# Nanobody design against a Bacteroidales DUF86 protein

The target was a DUF86 domain-containing protein from Bacteroidales.

Target sequence: MREEIRNVGRLEHMLQAINVLLEYRDKYSETDIKNDPILFFGFAKHIEIIGEAAYKLTLEYKAQHKEAPWAPIEKMRHILVHGYYKIDKDSVMQVLKEDIEPLKPIIQKLFDEELEKHKDEI

Starting nanobody, numbered sequentially: QVQLQESGGGLVAAGGSLRLSCAASGNISSLKAMGWYRQAPGKERELVASITRGGSTNYADSVKGRFTISRDNAKNTVYLAMASLKPEDTAVYYCAASSQFSFALVLRDSEFPDYWGQGTQVTVSS

Predicted starting complex, target first:
């Protein structure tokens, strides 16, 4: 499979993680998420998945699509992976409250475009 | 684009107070976060405080309890109230803003703001 075609699946993985975050965020209070270690790390893991998928996108693709905040997204993954026991819970809650929902339409548009571009090869 | 204009720096005795202001103009509807960074001589620029469009604040550990960031939406101005100032607070203070997502986890990295003011000197004498 050519590297460019794999970008479609990576964008889809980002959307899937975004949708899980938005659905589950609305089911729990901030206090519940922060105080339940299974919930908290479940949310943190899905943010990490978004960053992992963005990291695996080709460099050419990211250079052509600067409408998405690739570098901050990948840095979030790095912080979550390396800061496991020192993760700032309030910062994770701010990301959940303010950053995930606006990201969705950007990634959705990119996914729809890449899917259409490569649909004969998938 | 966005222009940022700082004011309020100066010389102050240890234990004193200052209030920095940063007025934003231009395409300010695109901004997601604003904040203050500082750079002491020979040191890297570091986040002092940030405030998101949603009102969430973040502070460096070294200034928690002493500094307060706030926003006046009518004036498109962000303030840094600095109290109990110490000589180690001596630095050039920069207003910064991001039109990218607020990403509170990464605002501590000085490479992510899109817009910077010219800086204002704060000097705390012992």
């Amino acid at each position: 499979m050519r590297e460019e075609i794999r970008n479609v699946g990576r964008l889809e993985h980002m959307l899937q993680a975004i949708n899980v975050l938005l659905e589950y965020r609305d089911k729990y209070s901030e206090t519940d998420i922060k105080n339940d270690p299974i919930l908290f790390f479940g949310f943190a893991k899905h943010i990490e998945i978004i960053g992992e998928a963005a990291y695996k996108l080709t460099l050419e693709y990211k250079a052509q699509h600067k409408e998405a905040p690739w570098a901050p997204i990948e840095k979030m993954r790095h912080i979550l992976v390396h800061g496991y026991y020192k993760i700032d819970k309030d910062s994770v809650m701010q990301v959940l409250k303010e950053d995930i929902e606006p990201l969705k339409p950007i990634i959705q548009k990119l996914f729809d475009e890449e899917l259409e571009k490569h649909k004969d090869e998938i | 684009q966005v222009q940022l204009q700082e004011s309020g720096g100066g010389l102050v005795a240890a234990g004193g107070s200052l209030r920095l202001s940063c007025a934003a103009s231009g395409n300010i509807s695109s901004l997601k976060a604003m904040g203050w960074y500082r750079q002491a001589p020979g040191k890297e620029r570091e986040l002092v405080a940030s405030i998101t469009r949603g009102g969430s604040t973040n502070y460096a550990d070294s200034v928690k309890g002493r500094f307060t960031i706030s926003r006046d939406n009518a004036k498109n101005t962000v303030y840094l109230a600095m109290a109990s100032l110490k000589p180690e607070d001596t630095a050039v203070y920069y207003c910064a803003a991001s039109s990218q997502f607020s990403f509170a986890l990464v605002l501590r990295d000085s490479e992510f703001p899109d817009y910077w003011g010219q800086g204002t000197q704060v000097t705390v004498s012992s």

Every structure and effect on binding described here came from computational prediction, not measurement.

## CDR2 and the target's Glu98

The first candidate made the CDR2 changes T52S/R53S. Thr52 packed against the target's Glu98 and hydrogen-bonded to it, while Arg53 had no lasting contact. Predicted binding was improved, and this became the template. Ser52 kept the bond, Ser53 made no steady contact, and the binder's Asn58 gained a bond to the target's Gln94. A small hydroxyl side chain seemed sufficient at 52.

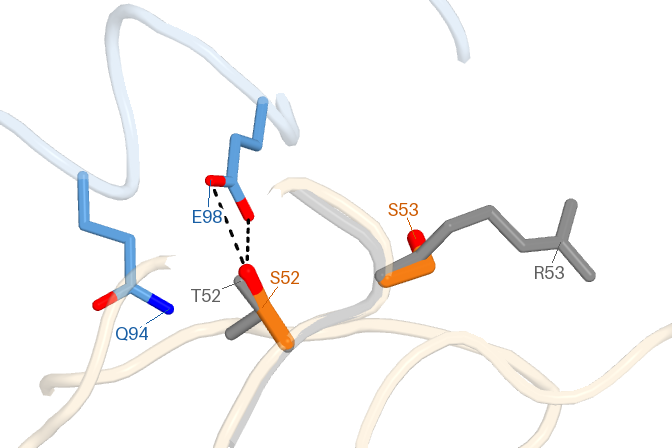
T52S/R53S near the target's Gln94 and Glu98, with old side chains in gray, new ones in orange and target residues in blue. Throughout, dashed lines are the polar contacts of just the one model drawn; the text follows the consensus of the predictions, so the two can differ.

S52R/F101Y replaced that serine and CDR3's Phe101, which rested on the target's Pro69. The candidate scored below the template. Tyr101 still touched Pro69, and Arg52 formed salt bridges with the target's Glu98 and Asp99. However, the binder lost Asn58's hydrogen bond, and its Asp61 came near the target's like-charged Asp90. These shifts may have outweighed the salt bridges.

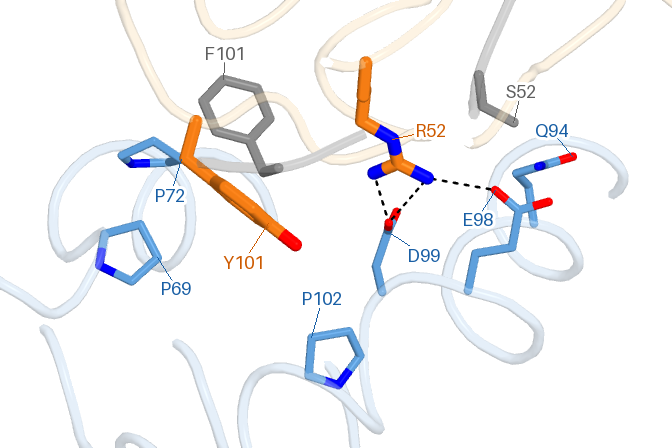
S52R/F101Y with the target's Pro69, Gln94, Glu98 and Asp99.

## Where CDR2 and CDR3 meet the target

In G54L/S102G/L107R, CDR2's Gly54 had only grazed the target's Glu98. In CDR3, Ser102 had hydrogen-bonded to the target's Glu98 and Asp99, and Leu107 had no steady partner. Predicted binding was sharply reduced, and the nanobody could not be placed reliably, leaving the cause unclear.

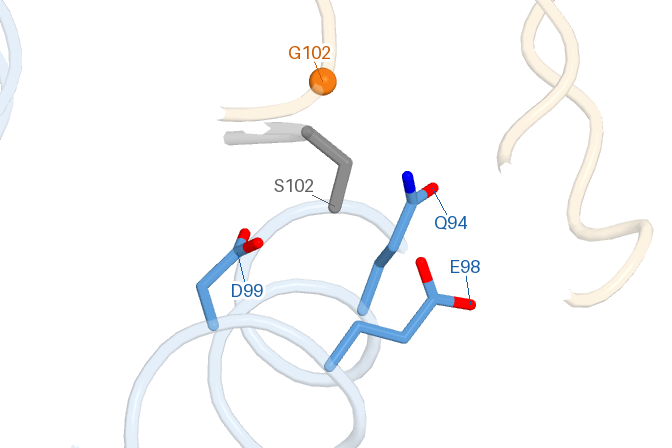
S102G overlaid on the template's pose, beside the target's Gln94, Glu98 and Asp99.

M34V/Q100R/S110P altered Met34 in CDR1 and Ser110 in CDR3, neither in steady contact, plus CDR3's Gln100, which brushed the target's Glu67 and Pro69. The modelled interface improved, and all three changes entered the template. Arg100 hydrogen-bonded to the backbone of Glu67, while the binder's Ser102 lost its bond to Glu98. Arginine's reach may have helped, though Val34 and Pro110 could have contributed indirectly.

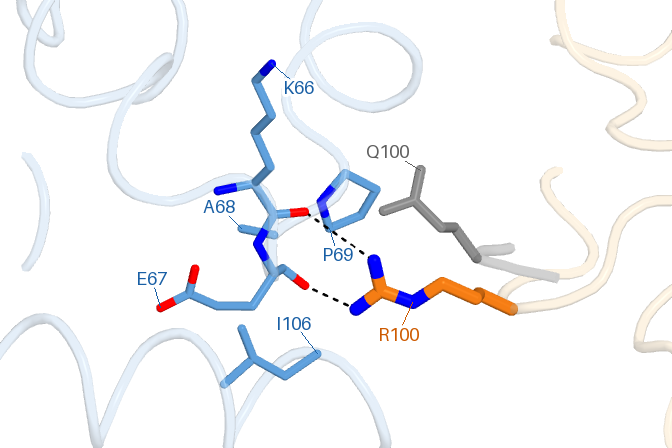
Q100R beside the target's Lys66, Glu67, Ala68 and Pro69.

G54Y/N58G/A104G came next. Gly54 lay at the edge of the target's Glu98, Asn58 bonded to its Gln94, and CDR3's Ala104 packed on its Ser91 and Gln94. This candidate scored far below the template and had no dependable pose. The glycines may have removed useful contacts and loosened the loops, or the tyrosine may have been too bulky.

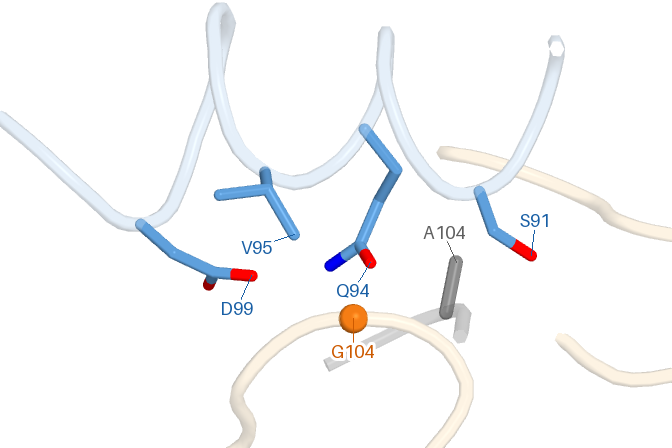
A104G with the target's Ser91, Gln94, Val95 and Asp99.

## CDR3 and the hydrophobic patch

L105F/R108L changed two CDR3 residues. Leu105 nestled among the target's Met76, Leu80, Ser91, Val92 and Val95, and Arg108 formed a salt bridge with its Asp88. The pair was predicted to destabilize the complex greatly, and no convincing arrangement emerged. A rigid ring may have fitted leucine's space poorly, and Leu108 could not pair with an acid.

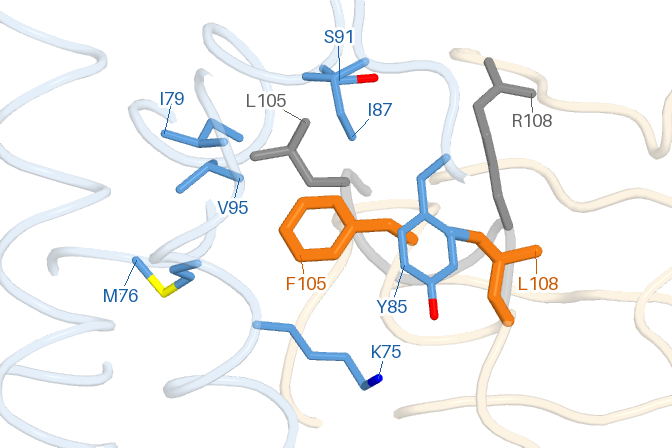
L105F/R108L with the target's Met76, Ile79, Ser91 and Val95.

S102L/L105D/R108Y revisited the same packing leucine and salt-bridging arginine, along with Ser102, now bonded to the target's Gln94 and Asp99. The modelled interface deteriorated badly, and the pose was uncertain. Burying aspartate among nonpolar side chains is usually costly, making L105D a plausible cause, although the other changes also removed polar groups.

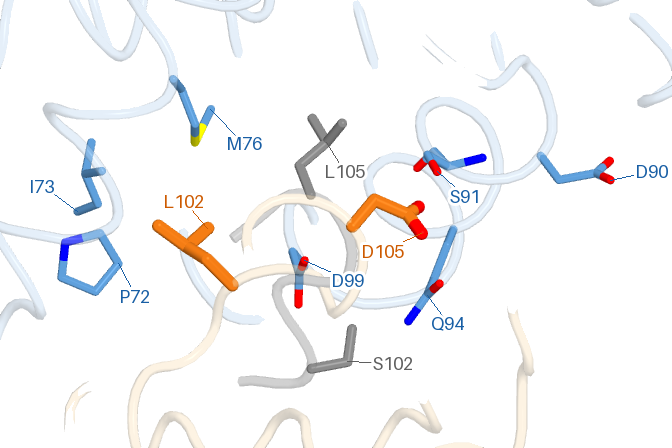
S102L/L105D with the target's Met76, Ser91, Gln94 and Asp99.

## The stretch from Gln94 to Asp99

S52E/N58D/S102V replaced three hydrogen-bonding residues. Ser52 engaged the target's Glu98, Asn58 its Gln94, and Ser102 its Gln94 and Asp99. The candidate was predicted to bind much more weakly, with no trustworthy placement. Adding acids opposite an already acidic surface probably caused repulsion.

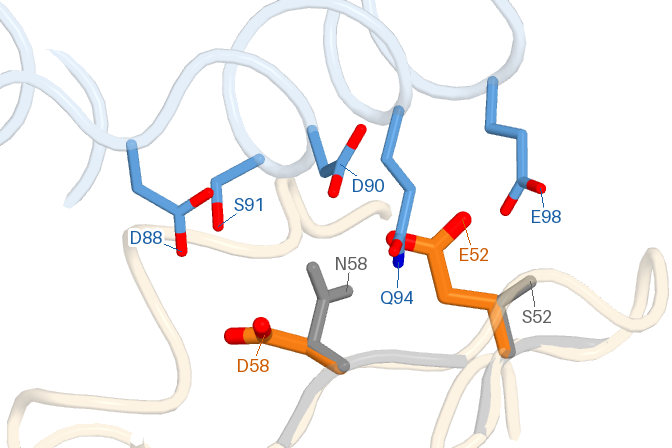
S52E/N58D overlaid on the template's pose, near the target's Asp90, Gln94 and Glu98.

S102P/F103I changed Ser102 and its neighbor Phe103, both of which bonded through their backbones to the target's Asp99. The Phe103 ring also lay against the target's Pro69, Pro72 and Met76. Predicted binding was greatly reduced, and the model found no reliable pose. Proline has no backbone NH to donate, and isoleucine may have covered less of the nonpolar surface.

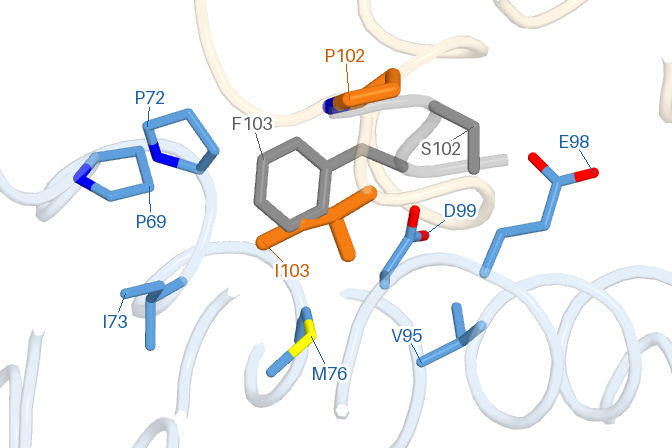
S102P/F103I with the target's Pro69, Pro72, Met76 and Asp99.

R100P/F101L/S102E altered consecutive CDR3 residues. Arg100 held the backbone of the target's Glu67, Phe101 packed on its Pro69, Asp99, Pro102, Leu103 and Ile106, and Ser102 bonded to its Gln94 and Asp99. The result scored far below the template. The binder's Pro100 made no steady contact, and Leu101 retained only the target's Pro102. Glu102 kept the backbone bond but sat near the target's Glu98, while the binder's Leu105 slipped from Val92 and Val95 toward Ile79. Lost packing and charge repulsion probably both mattered.

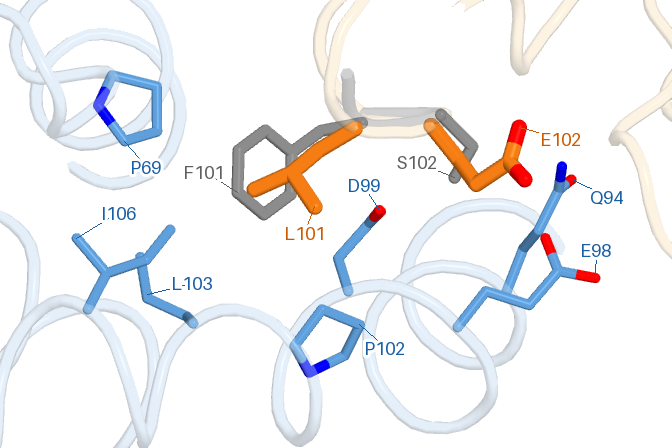
F101L/S102E with the target's Pro69, Glu98, Asp99 and Pro102.

## Around the target's Lys75 and Met76

In S56T/V106A/D109H, CDR2's Ser56 had packed on the target's Gln94 and bonded to its Glu98. In CDR3, Val106 had touched the target's Lys75 and Met76, and Asp109 had formed a salt bridge with Lys75. The modelled interface deteriorated markedly. Thr56 lost the hydrogen bond, Ala106 touched only Pro72, and His109 packed on Lys75 without a salt bridge. The binder's Leu105 and Phe112 also lost contacts, suggesting a wider loosening.

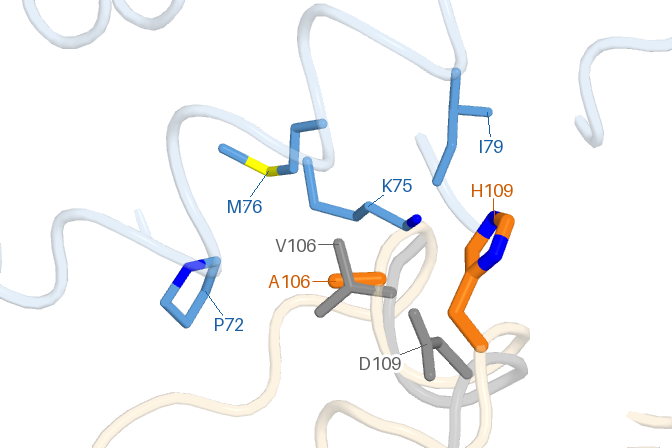
V106A/D109H with the target's Pro72, Lys75, Met76 and Ile79.

R100Q/V106L/P113A gave up Arg100, bonded to the target's Glu67, and enlarged Val106, which lay on Lys75 and Met76. CDR3's Pro113 had no steady contact. Much weaker binding was predicted. Gln100 and Ala113 made no lasting contact, while Leu106 kept valine's partners and added the target's Pro72. The contacts did not readily explain so large a drop.

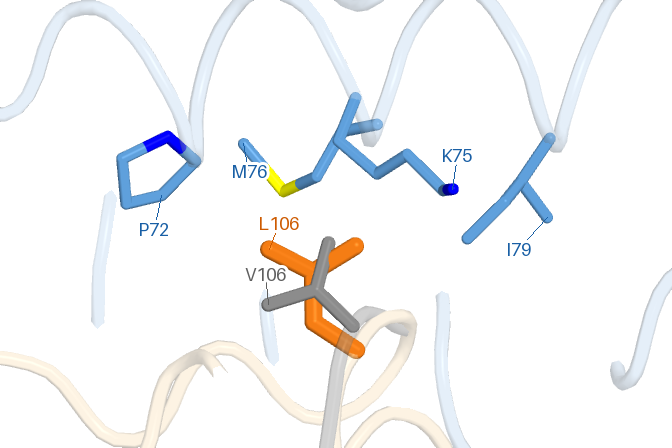
V106L with the target's Pro72, Lys75, Met76 and Ile79.

G54R/V106L/L107Y tried the same valine replacement alongside changes to Gly54, which skimmed the target's Glu98, and Leu107, which had no steady partner. Predicted binding was reduced. The pose shifted, with Arg54 bonding to the backbone of the target's Lys97, Leu106 moving onto Ser91 and Gln94, and Tyr107 packing on Lys75 and Ile87. The binder's Ala104 lost its packing and Phe103 left Pro69, so the new contacts apparently displaced better ones.

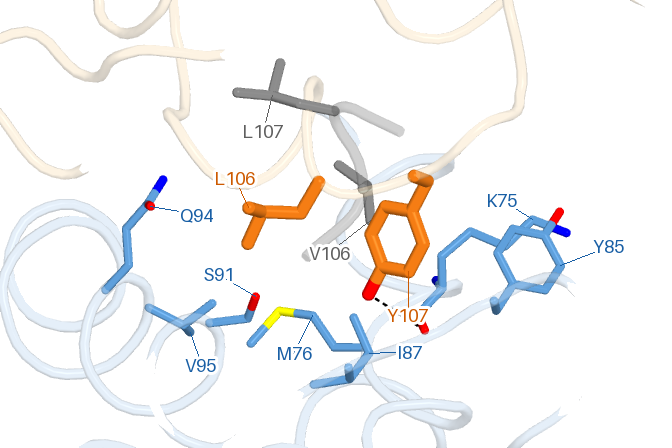
V106L/L107Y with the target's Lys75, Ile87, Ser91 and Gln94.

S56N/F103W/V106M enlarged three contact residues. Ser56 met the target's Gln94 and Glu98, Phe103 its Pro69, Pro72, Met76 and Asp99, and Val106 its Lys75 and Met76. The changes were predicted to destabilize the complex severely, and the binding mode was left unresolved. The added bulk may have crowded a close fit.

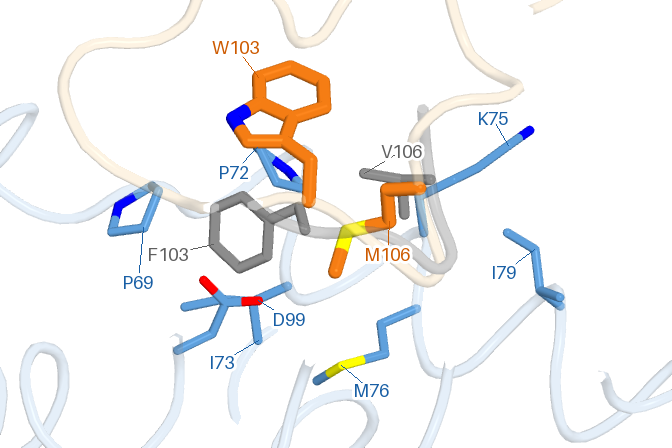
F103W/V106M with the target's Pro69, Pro72, Lys75 and Met76.

## The loops around Glu98 and Asp99

G54L/S102G repeated an earlier pair on the current template, this time without L107R. Gly54 hardly reached the target's Glu98, while Ser102 bonded to its Gln94 and Asp99. The candidate was predicted to bind more tightly and became the template. Leu54 packed on Glu98 and Gly102 kept the backbone bond to Asp99, although the binder's Phe112 lost contact with Ala71 and Lys75. The serine hydroxyl was apparently dispensable, and leucine may have added useful packing.

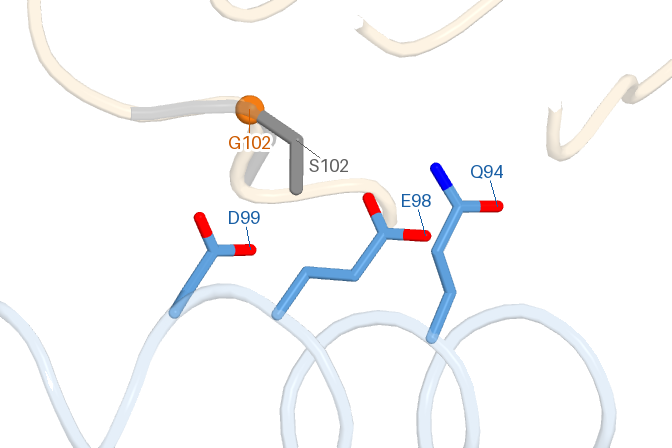
S102G with the target's Gln94, Glu98 and Asp99.

S98W/L107R/P113V changed three CDR3 residues, none in steady contact with the target. The modelled interface improved greatly, and all three were carried forward. Trp98 and Val113 still made no lasting contact, and Arg107 only brushed the target's Gln94. Elsewhere, CDR1's Lys32 gained a salt bridge with the target's Asp99 and a bond to the Glu98 backbone, and the backbone of CDR2's Thr57 bonded to Gln94. Arg100 lost its bond to Glu67, and Phe101 shed some packing.

The benefit was probably indirect, perhaps through loop shape. G54L/S102G/L107R had scored far below an earlier template yet was now fully present, suggesting that its effect depended on the surrounding sequence.

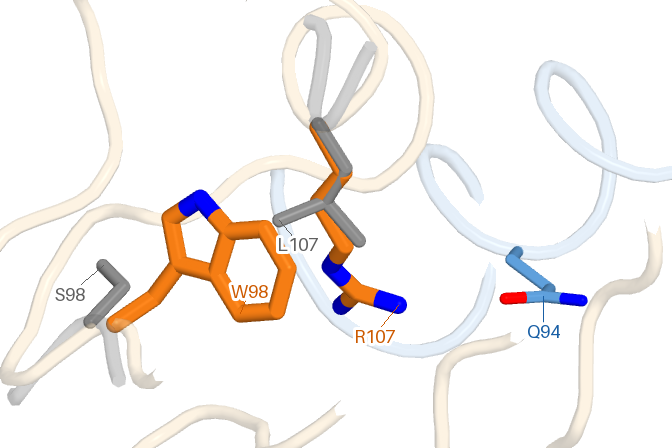
S98W/L107R with the target's Gln94.

S52L/F101M replaced Ser52, bonded to the target's Glu98, and Phe101, packed on its Pro69 and Ile106. Predicted binding fell steeply, and no pose was credible. Leucine could not supply the side-chain hydrogen bond, and flexible methionine may have been a poor substitute for a flat ring.

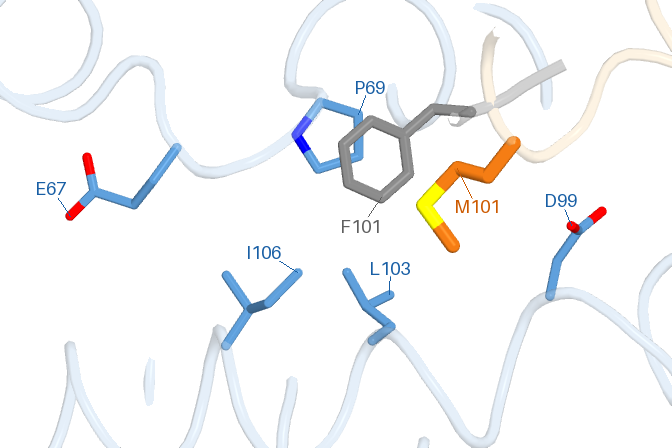
F101M with the target's Glu67, Pro69, Leu103 and Ile106.

## What this target wants from a binder

The best design was the S98W/L107R/P113V candidate, which also carried T52S/R53S, M34V/Q100R/S110P and G54L/S102G. It scored far above the starting nanobody and had a confidently modelled interface.

Final sequence: QVQLQESGGGLVAAGGSLRLSCAASGNISSLKAVGWYRQAPGKERELVASISSLGSTNYADSVKGRFTISRDNAKNTVYLAMASLKPEDTAVYYCAAWSRFGFALVRRDPEFVDYWGQGTQVTVSS

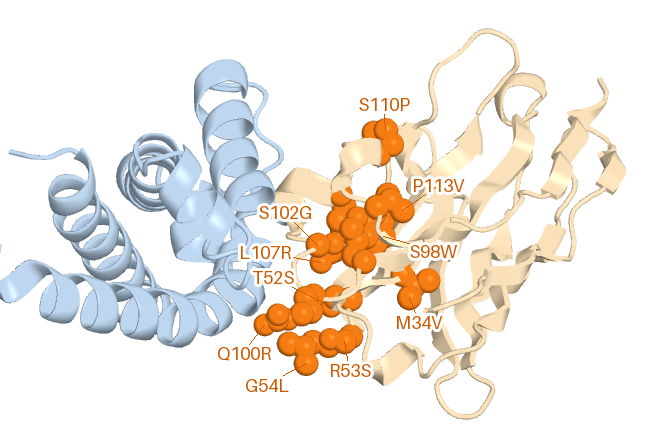
The final complex, with the target in pale blue, the binder in pale orange and side chains that differ from the start as orange spheres.

Changes always came in groups, so preferences at single positions remained inferences. The predictions favored a closely fitted nonpolar CDR3 core. The binder's Phe101 and Phe103 covered the surface around the target's Pro69, Leu105 sat among Met76, Leu80, Val92 and Val95, and Val106 lay against Pro72, Lys75 and Met76. Ala104 packed on Ser91 and Gln94 and supplied a backbone bond to Asp99. Every candidate that altered one of these binder residues scored below its template.

Around that core, the predictions favored complementary charges, with the binder's Lys32, Arg108 and Asp109 opposite the target's Asp99, Asp88 and Lys75, respectively. They also favored small hydroxyl side chains at binder positions 52 and 56 to bond with Glu98, and glycine at 102 paired with leucine at 54. Positions with little direct contact were worth varying too.

The predictions argued against acids facing the target's Glu98 and Asp99, large side chains at binder position 52, anything bigger than serine at 102, charge at 105, and resizing the nonpolar core of CDR3.